Scientist: Which part of the DNA alkylation repair enzyme from Flavobacteriaceae does this minibinder cover?

Colleague: A mostly helical face, where exposed aromatic and aliphatic side chains sit among serines, threonines and a few charged or amide groups. The structures are computed, not measured, and so are the outcomes: whether a substitution raises, lowers or preserves predicted binding is a computational judgement throughout.

Scientist: These are the two chains at the outset.
Target sequence: MSNHDTIPEDLQAWVAGTLVSKTNRLQKAGVIFSNPGMVAPLFNLAFSPEKLMSYKALLILEQVAVKKPEYLLESYHAFLDQLDTITEQRAIRPLAKITELMLLQCFKKKDPLFLEWFREEDLGKLTSQCFSWLLGPNKPAAKAFAMSSLYLLGIRFPWIHTELKALIENRYAGESPAFRARARHILPRLSDS
Starting binder, the first parent sequence: MSEEAEKKAHEIFIVLIKAAFGDKSILSDPEKAYKYLEEQGFDANVIKVSLDLIARWIKGAKQ

The two are predicted to dock like this:
């Protein structure tokens, strides 16, 4: 008799069946909380050439990152090695949110597990990717998450704050209301750090 | 046209961000940036246009 919390026999079919609604994504994440070994193969599906599969895998991983970001750590180095290969526009927002959440544990909450885990090479990859998301034709939420991530990274590497401040100020008038709202929150922190 | 040039300048900016982890002065020294980009194989005219665009982004264009 199968258990609702057991690993699905066909992970690809399980992910493909994911509805984008918040309720369904949270239900799927609930299975991961009971079966954290599913995180690694779920990350592999984020790199699927099938763009909808990649997007749905990342929607589930985003919900895992909201509640149990430490579950992602084991797979995150391998994930960072391939981060720039994900080009599906719908996937960039959950990617950017996951990134923000992981960096927040490290640089705002100063969680020792995350502080010891991130290497300078990893932070370099995340910095270049977040600038790419900020400059690219991405949705306002993804840009806002990238801006927050660059603020957090700049706590460790202050020169990032200098570049971020200049870029935000130059683009402010031409960007969305959501971009400007996040910028109004972050800009005072760039001047003080 | 200016869209293609701006896209290339974004690409070049990201290359310079990556290089800054080895030497952050590359972001503030145009001669260093030029030499590095030349070593990476970028065309001289593309470098000149891109660095000019990047400088405008960073310093802001007040008209």
């Amino acid at each position: 008799m199968s258990n609702h919390d057991t690993i699905p026999e066909d992970l690809q079919a399980w992910v493909a069946g994911t509805l984008v609604s918040k309720t369904n994504r949270l239900q799927k994440a609930g299975v991961i909380f009971s079966n954290p070994g599913m995180v690694a193969p779920l990350f592999n599906l984020a790199f699927s050439p099938e763009k909808l599969m990649s997007y749905k895998a990342l929607l589930i991983l985003e919900q895992v990152a909201v509640k149990k970001p430490e579950y992602l750590l084991e797979s995150y180095h391998a994930f960072l090695d391939q981060l720039d290969t994900i080009t599906e526009q719908r996937a960039i927002r959950p990617l950017a949110k996951i990134t923000e959440l992981m960096l927040l544990q490290c640089f705002k909450k100063k969680d020792p597990l995350f502080l010891e885990w991130f290497r300078e090479e990893d932070l370099g990859k995340l910095t270049s990717q977040c600038f790419s998301w900020l400059l690219g034709p991405n949705k306002p939420a993804a840009k806002a998450f990238a801006m927050s991530s660059l603020y957090l990274l700049g706590i460790r590497f202050p020169w990032i704050h200098t570049e971020l401040k200049a870029l935000i100020e130059n683009r402010y008038a031409g960007e969305s209301p959501a971009f400007r709202a996040r910028a109004r929150h972050i800009l005072p922190r760039l001047s003080d750090s | 046209m200016s869209e293609e040039a701006e896209k290339k300048a974004h690409e070049i900016f990201i290359v310079l961000i990556k290089a800054a982890f080895g030497d952050k002065s590359i972001l503030s020294d145009p001669e260093k940036a030029y030499k590095y980009l030349e070593e990476q194989g970028f065309d001289a005219n593309v470098i000149k246009v891109s660095l000019d665009l990047i400088a405008r982004w960073i310093k802001g264009a007040k008209q």
How does the binder sit on that face?

Colleague: Mainly through helix 1. Its H10, F13, I14, I17, K18, A20 and F21 meet target residues from L135 through F131 and S128 to W159 and F157. K24 and L27 on helix 2 also touch W159, and I58 on helix 4 touches A166.

Scientist: Take I17 in the middle of helix 1. What does I17->R do?

Colleague: It ranks far lower, so the parent sequence stands. I17 packs against the target's T127, S128, F131 and W159, while the model cannot place R17 reliably. Probably a charged side chain is a poor substitute for a nonpolar one beside F131 and W159.

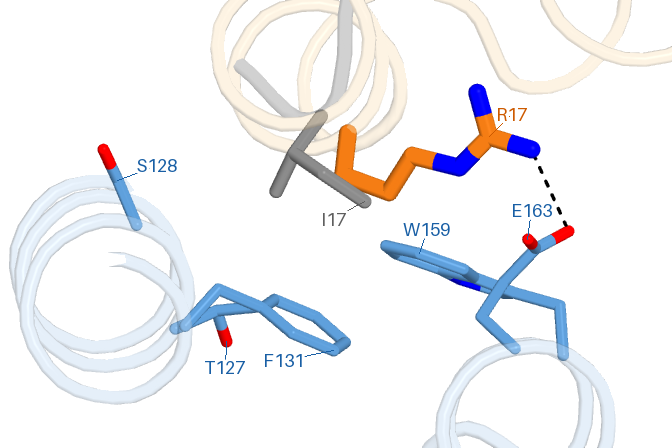
I17->R, with the old side chain in gray, the new one in orange and target residues T127, S128, F131, W159 and E163 in blue. Throughout, dashed lines are the polar contacts of just the one model drawn; the text goes by what most predictions agree on, which may be fewer bonds.

Scientist: And F21->L, near the end of the same helix?

Colleague: This variant falls far below the parent sequence, which is kept. F21 lies against the target's G124, T127, F157 and W159; L21 has no dependable position in the model. Leucine is nonpolar too, so the missing aromatic ring is the likely problem next to F157 and W159.

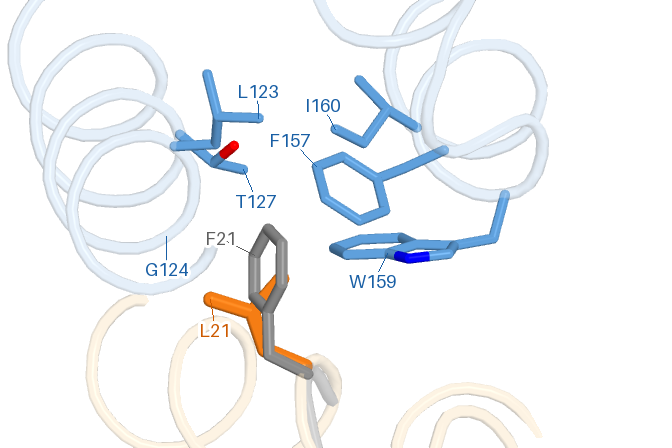
F21->L, shown with target residues L123, G124, T127, F157, W159 and I160.

Scientist: F21->Y keeps the ring. How does it fare?

Colleague: Also far lower, and it is not carried forward. The contacts of F21 with G124, T127, F157 and W159 are no longer predicted with any confidence for Y21. Since the ring is still there, the added polar hydroxyl may be what this nonpolar neighbourhood tolerates badly.

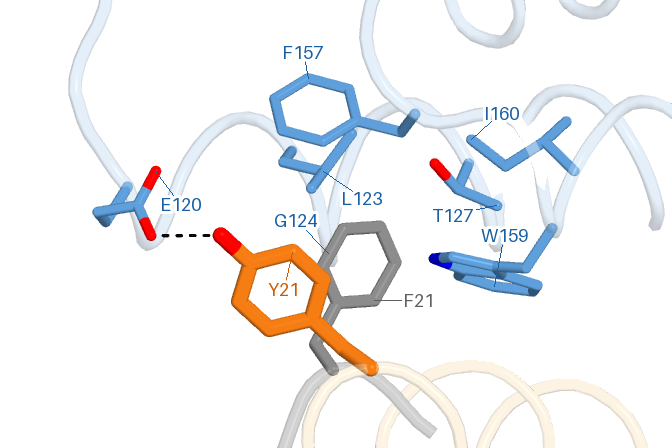
F21->Y, shown with target residues E120, L123, G124, T127, F157, W159 and I160.

Scientist: On helix 2, what about L27->F?

Colleague: It ranks lower, and L27 stays. That leucine packs against W159 and E163 of the target, whereas F27 is not settled in the model. Phenylalanine is nonpolar as well, so its larger size is the more plausible difficulty.

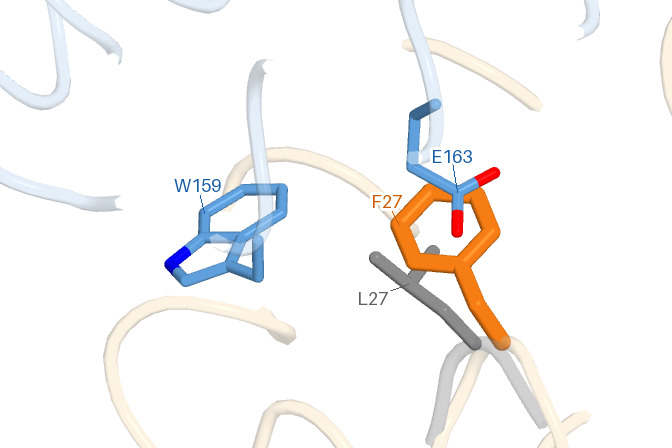
L27->F, shown with target residues W159 and E163.

Scientist: A20 on helix 1 is small. What follows from A20->V?

Colleague: The modelled interface deteriorates, and the parent sequence is unchanged. V20 still touches W159, just as A20 does, but the binder's K24 loses its own contact with that tryptophan. The extra bulk of valine may crowd K24 out, though the contacts cannot prove it.

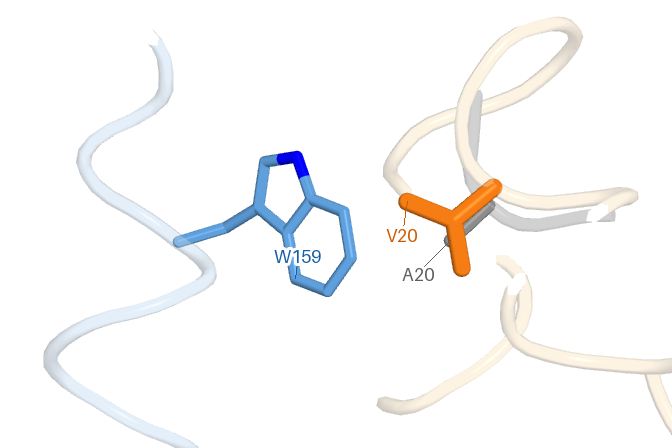
A20->V, shown with target residue W159.

Scientist: Back to position 21: what if the side chain goes altogether, as in F21->G?

Colleague: That ranks lower, and F21 is retained. Glycine has no side chain with which to replace the packing on G124, T127, F157 and W159, which is probably reason enough for a loss. The drop is less steep than with leucine or tyrosine, and the contacts do not explain why.

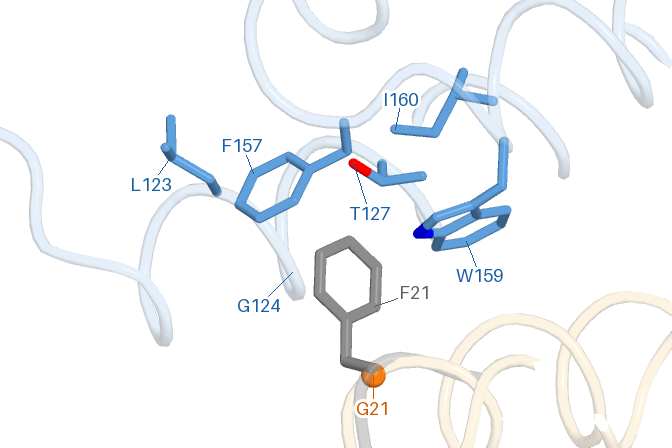
F21->G, with the variant laid onto the earlier design's pose and target residues L123, G124, T127, F157, W159 and I160.

Scientist: Consider I14->K, on helix 1 between F13 and I17.

Colleague: Lower again, so I14 remains. I14 packs on the target's S128, F131 and S132. K14 keeps S128 and gains a hydrogen bond to Q129, but gives up F131 and S132. Nearby, the binder's K18 now meets the target's K125, and I17 loses W159. One new polar contact apparently does not repay the lost nonpolar packing.

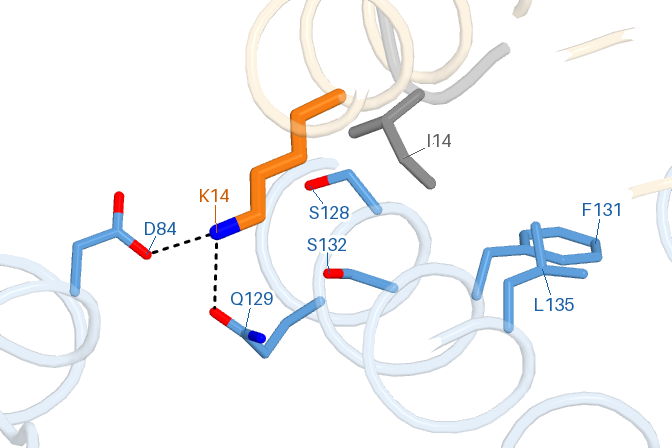
I14->K, shown with target residues D84, S128, Q129, F131, S132 and L135.

Scientist: On helix 4, does I58->F change anything?

Colleague: Hardly: it ranks level with the parent sequence and is not adopted. I58 touches only A166, while F58 reaches E163, A166 and L167. Meanwhile I17 loses its contact with S128. The gain and the loss may roughly cancel.

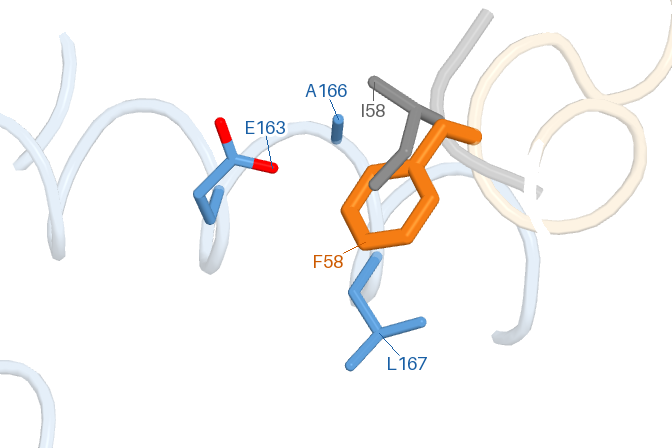
I58->F, shown with target residues E163, A166 and L167.

Scientist: H10 is at the other end of the helix 1 contacts. What does H10->I do?

Colleague: It ranks far higher and becomes the new parent sequence. Both H10 and I10 pack on the target's L135, but isoleucine is nonpolar, like the leucine it meets, which probably suits the site better than histidine. The binder's F13 also picks up L167, while I17 lets go of S128.

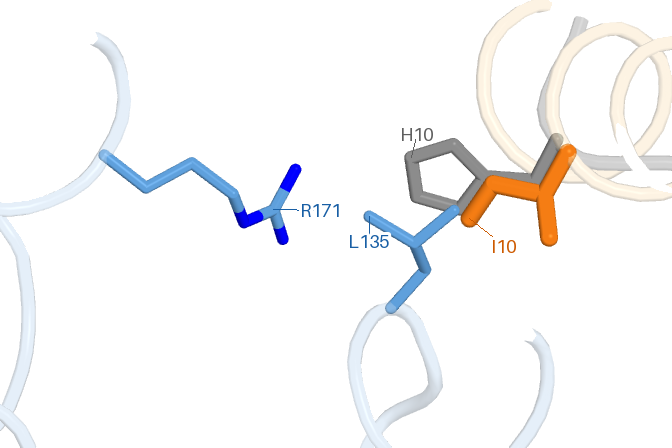
H10->I, shown with target residues L135 and R171.

Scientist: With I10 in place, does F21->Y behave differently?

Colleague: No, it still ranks far lower, and the parent sequence with I10 is kept. As before, F21 packs on G124, T127, F157 and W159, and Y21 finds no trustworthy placement. The same objection to the hydroxyl fits in both backgrounds.

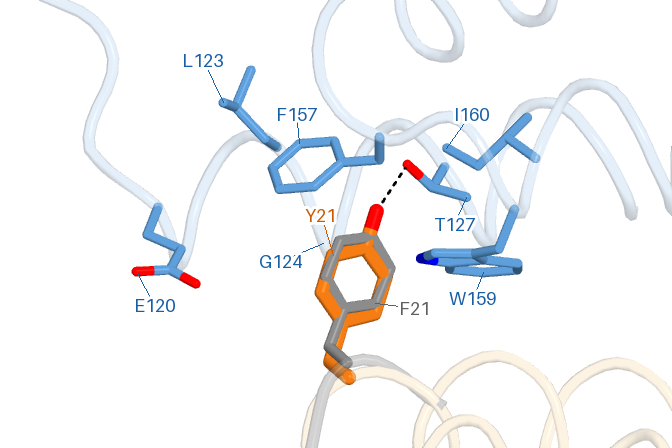
F21->Y in the I10 background, shown with target residues E120, L123, G124, T127, F157, W159 and I160.

Scientist: I17->M swaps one nonpolar side chain for another. What is the result?

Colleague: It ranks lower, so I17 stays. In this parent I17 touches F131 and W159; M17 holds both and adds I160 and E163. F21 gains I160 as well, yet L27 loses E163 and I58 loses L167. More contacts at position 17 do not bring a better rank here, perhaps because the longer, more flexible methionine disturbs its neighbours.

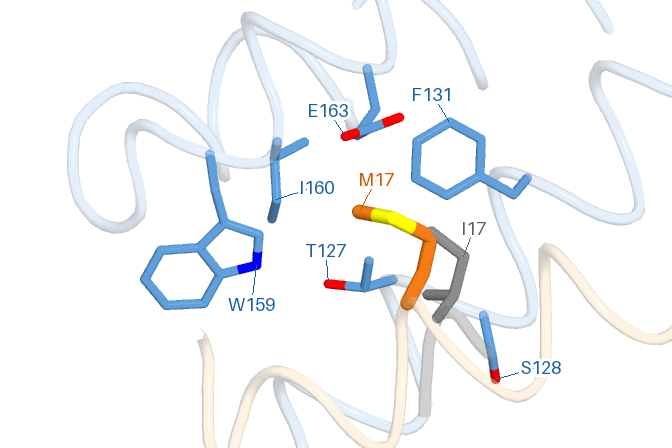
I17->M, shown with target residues T127, S128, F131, W159, I160 and E163.

Scientist: What about an amide at position 21, F21->N?

Colleague: The variant ranks far lower and is dropped. N21 has no reliable position where F21 meets G124, T127, F157 and W159. Asparagine is both polar and without an aromatic ring, so it lacks the two features that seem to matter here.

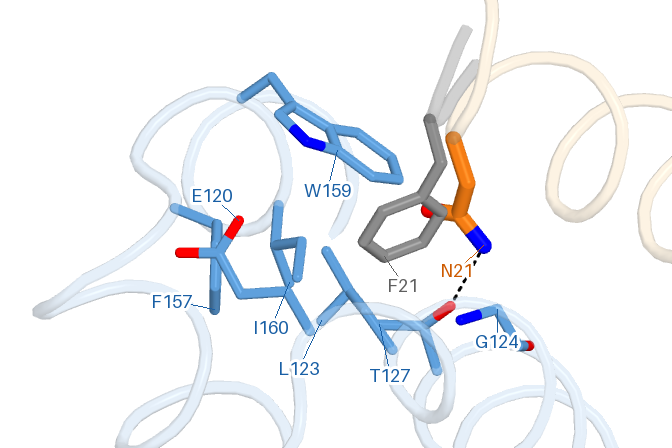
F21->N, shown with target residues E120, L123, G124, T127, F157, W159 and I160.

Scientist: K18 touches S128. Does K18->S matter?

Colleague: Very little; the two rank about the same, and K18 is kept. The lysine packs against the target's S128, while S18 makes a hydrogen bond to that same serine. One modest contact replaces another, which may be why the rank barely moves.

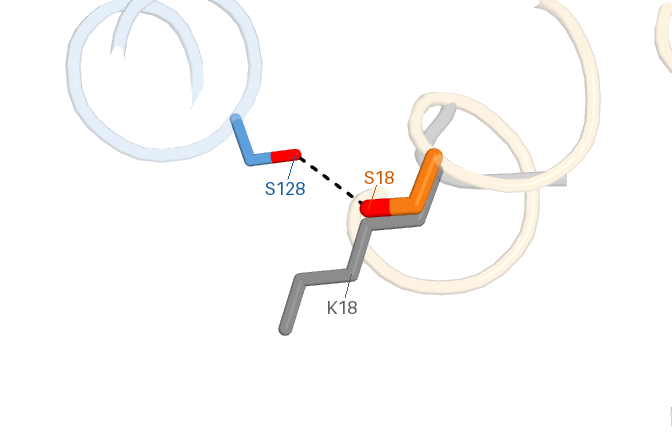
K18->S, shown with target residue S128.

Scientist: And F21->Q, with a longer amide?

Colleague: Far lower, with F21 retained. The extra length over asparagine brings no rescue: Q21 is not confidently placed against G124, T127, F157 or W159. Polarity remains the likely fault.

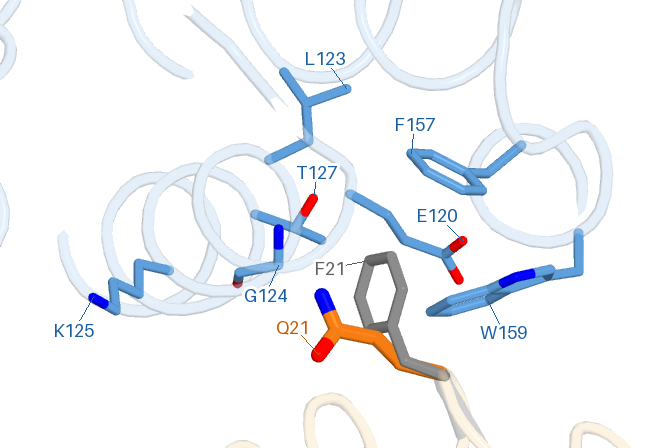
F21->Q, with the variant laid onto the earlier design's pose and target residues E120, L123, G124, K125, T127, F157 and W159.

Scientist: F13 is the other phenylalanine on helix 1. How does F13->L rank?

Colleague: Lower than the parent sequence, which therefore stays put. F13 packs on F131, L135 and L167 of the target; L13 holds only L167. The binder's W57 gains N170, but I58 loses L167. Leucine is smaller and has no ring, so it probably covers less of this nonpolar patch.

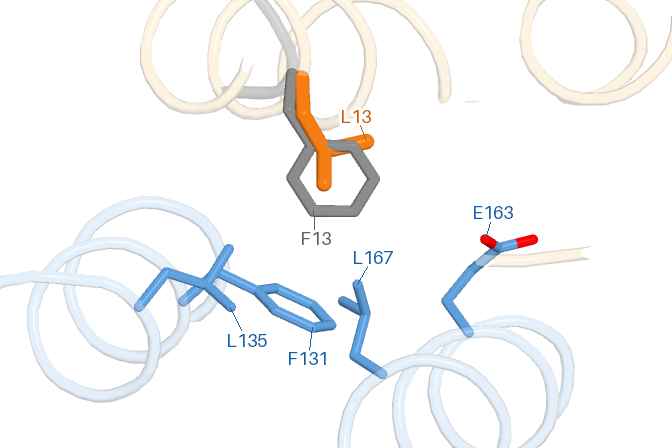
F13->L, shown with target residues F131, L135, E163 and L167.

Scientist: G60 lies in the loop after helix 4. What does G60->R bring?

Colleague: The modelled interface improves, and R60 joins I10 in the parent sequence. G60 makes only slight contact with N170, whereas R60 forms a salt bridge with the target's E163. The backbones of W57 and K59 also gain hydrogen bonds to N170. Opposite charges meeting at E163 are a reasonable explanation, though those backbone bonds may contribute.

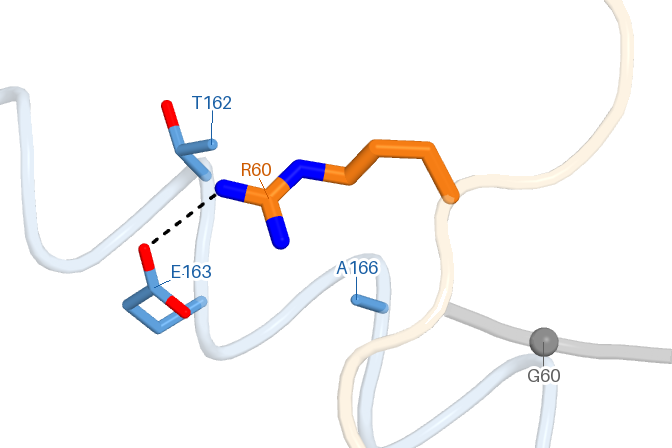
G60->R, with the old binder laid onto the new pose and target residues T162, E163 and A166.

Scientist: Position 14 once more: what about I14->A?

Colleague: It ranks higher, and A14 enters the parent sequence alongside I10 and R60. I14 packs on S128, F131 and S132, and A14 merely grazes the two serines. Around it, though, I10 gains S132 and I17 gains T127 and S128, while F13 loses L167. The smaller side chain may let its neighbours sit closer to the target.

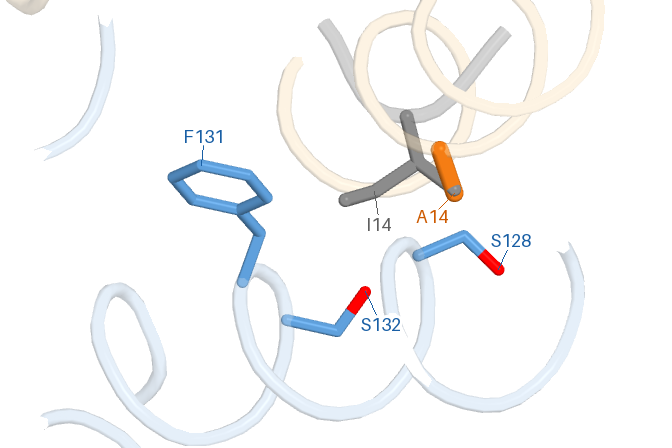
I14->A, shown with target residues S128, F131 and S132.

Scientist: In that background, how does F21->E do?

Colleague: It ranks far lower, and the parent sequence holds. F21 now packs on L123 as well as G124, T127, F157 and W159, and E21 has no convincing placement among them. A negative charge is likely a poor match for such nonpolar company.

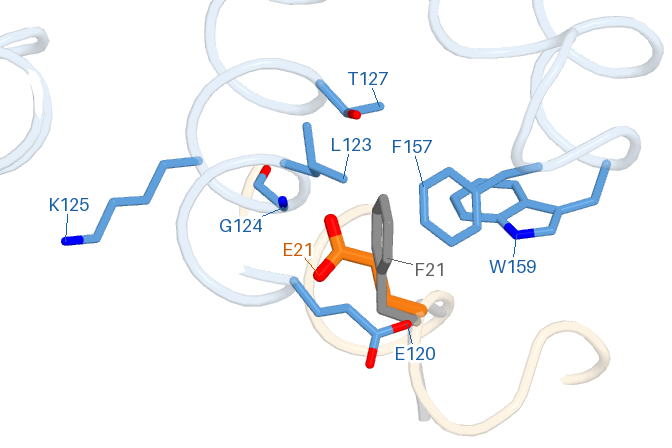
F21->E, with the variant laid onto the earlier design's pose and target residues E120, L123, G124, K125, T127, F157 and W159.

Scientist: Which sequence stands best overall, then?

Colleague: The one carrying H10->I, G60->R and I14->A, which ranks far higher than the starting binder.
Best design: MSEEAEKKAIEIFAVLIKAAFGDKSILSDPEKAYKYLEEQGFDANVIKVSLDLIARWIKRAKQ

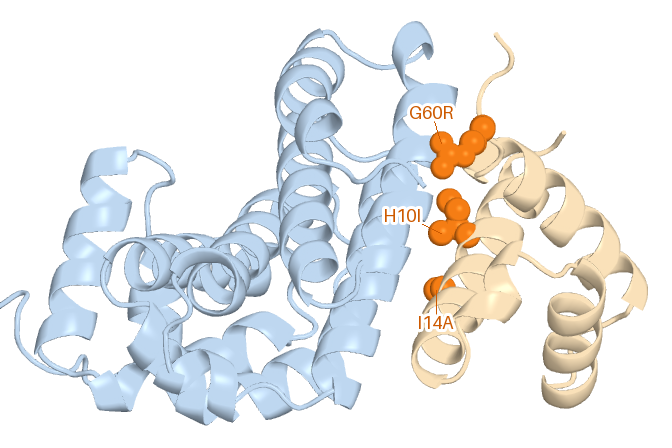
The whole final complex, with the target in pale blue, the binder in pale orange and the side chains that differ from the start as orange spheres.

Scientist: Does its interface look like the one at the outset?

Colleague: Its core does, and the model is confident of it. Helix 1 still carries most of the packing, and the backbones of R56, W57 and K59 all hydrogen-bond to the target's N170. The R60 salt bridge with E163 is not among the final model's listed contacts, so its part in the gain stays uncertain.

Scientist: What does this target want from a binder?

Colleague: Above all, the predictions favor phenylalanine at position 21, against G124, T127, F157 and W159. Leucine, tyrosine, glycine, asparagine, glutamine and glutamate all rank lower there, so a side chain both aromatic and wholly nonpolar seems to be needed.

Scientist: And along the rest of helix 1?

Colleague: Isoleucine is favored at 17, facing F131 and W159, over both arginine and methionine. Position 13 prefers phenylalanine to leucine near F131 and L135, and position 10 prefers isoleucine to histidine against L135. Small is better at two places: alanine beats valine at 20, beside W159, and beats isoleucine at 14, where lysine ranks below isoleucine. Position 18 accepts lysine or serine next to S128.

Scientist: Beyond helix 1?

Colleague: Leucine is preferred to phenylalanine at 27, near W159 and E163, while 58 takes isoleucine or phenylalanine about equally. At 60, arginine outranks glycine, plausibly through E163. What the predictions advise avoiding is polar or charged groups against F131, F157 and W159, and added bulk at 20 or 27. A longer list of contacts is no guarantee either: I17->M gains some and ranks lower, while I14->A gives some up at its own position and ranks higher.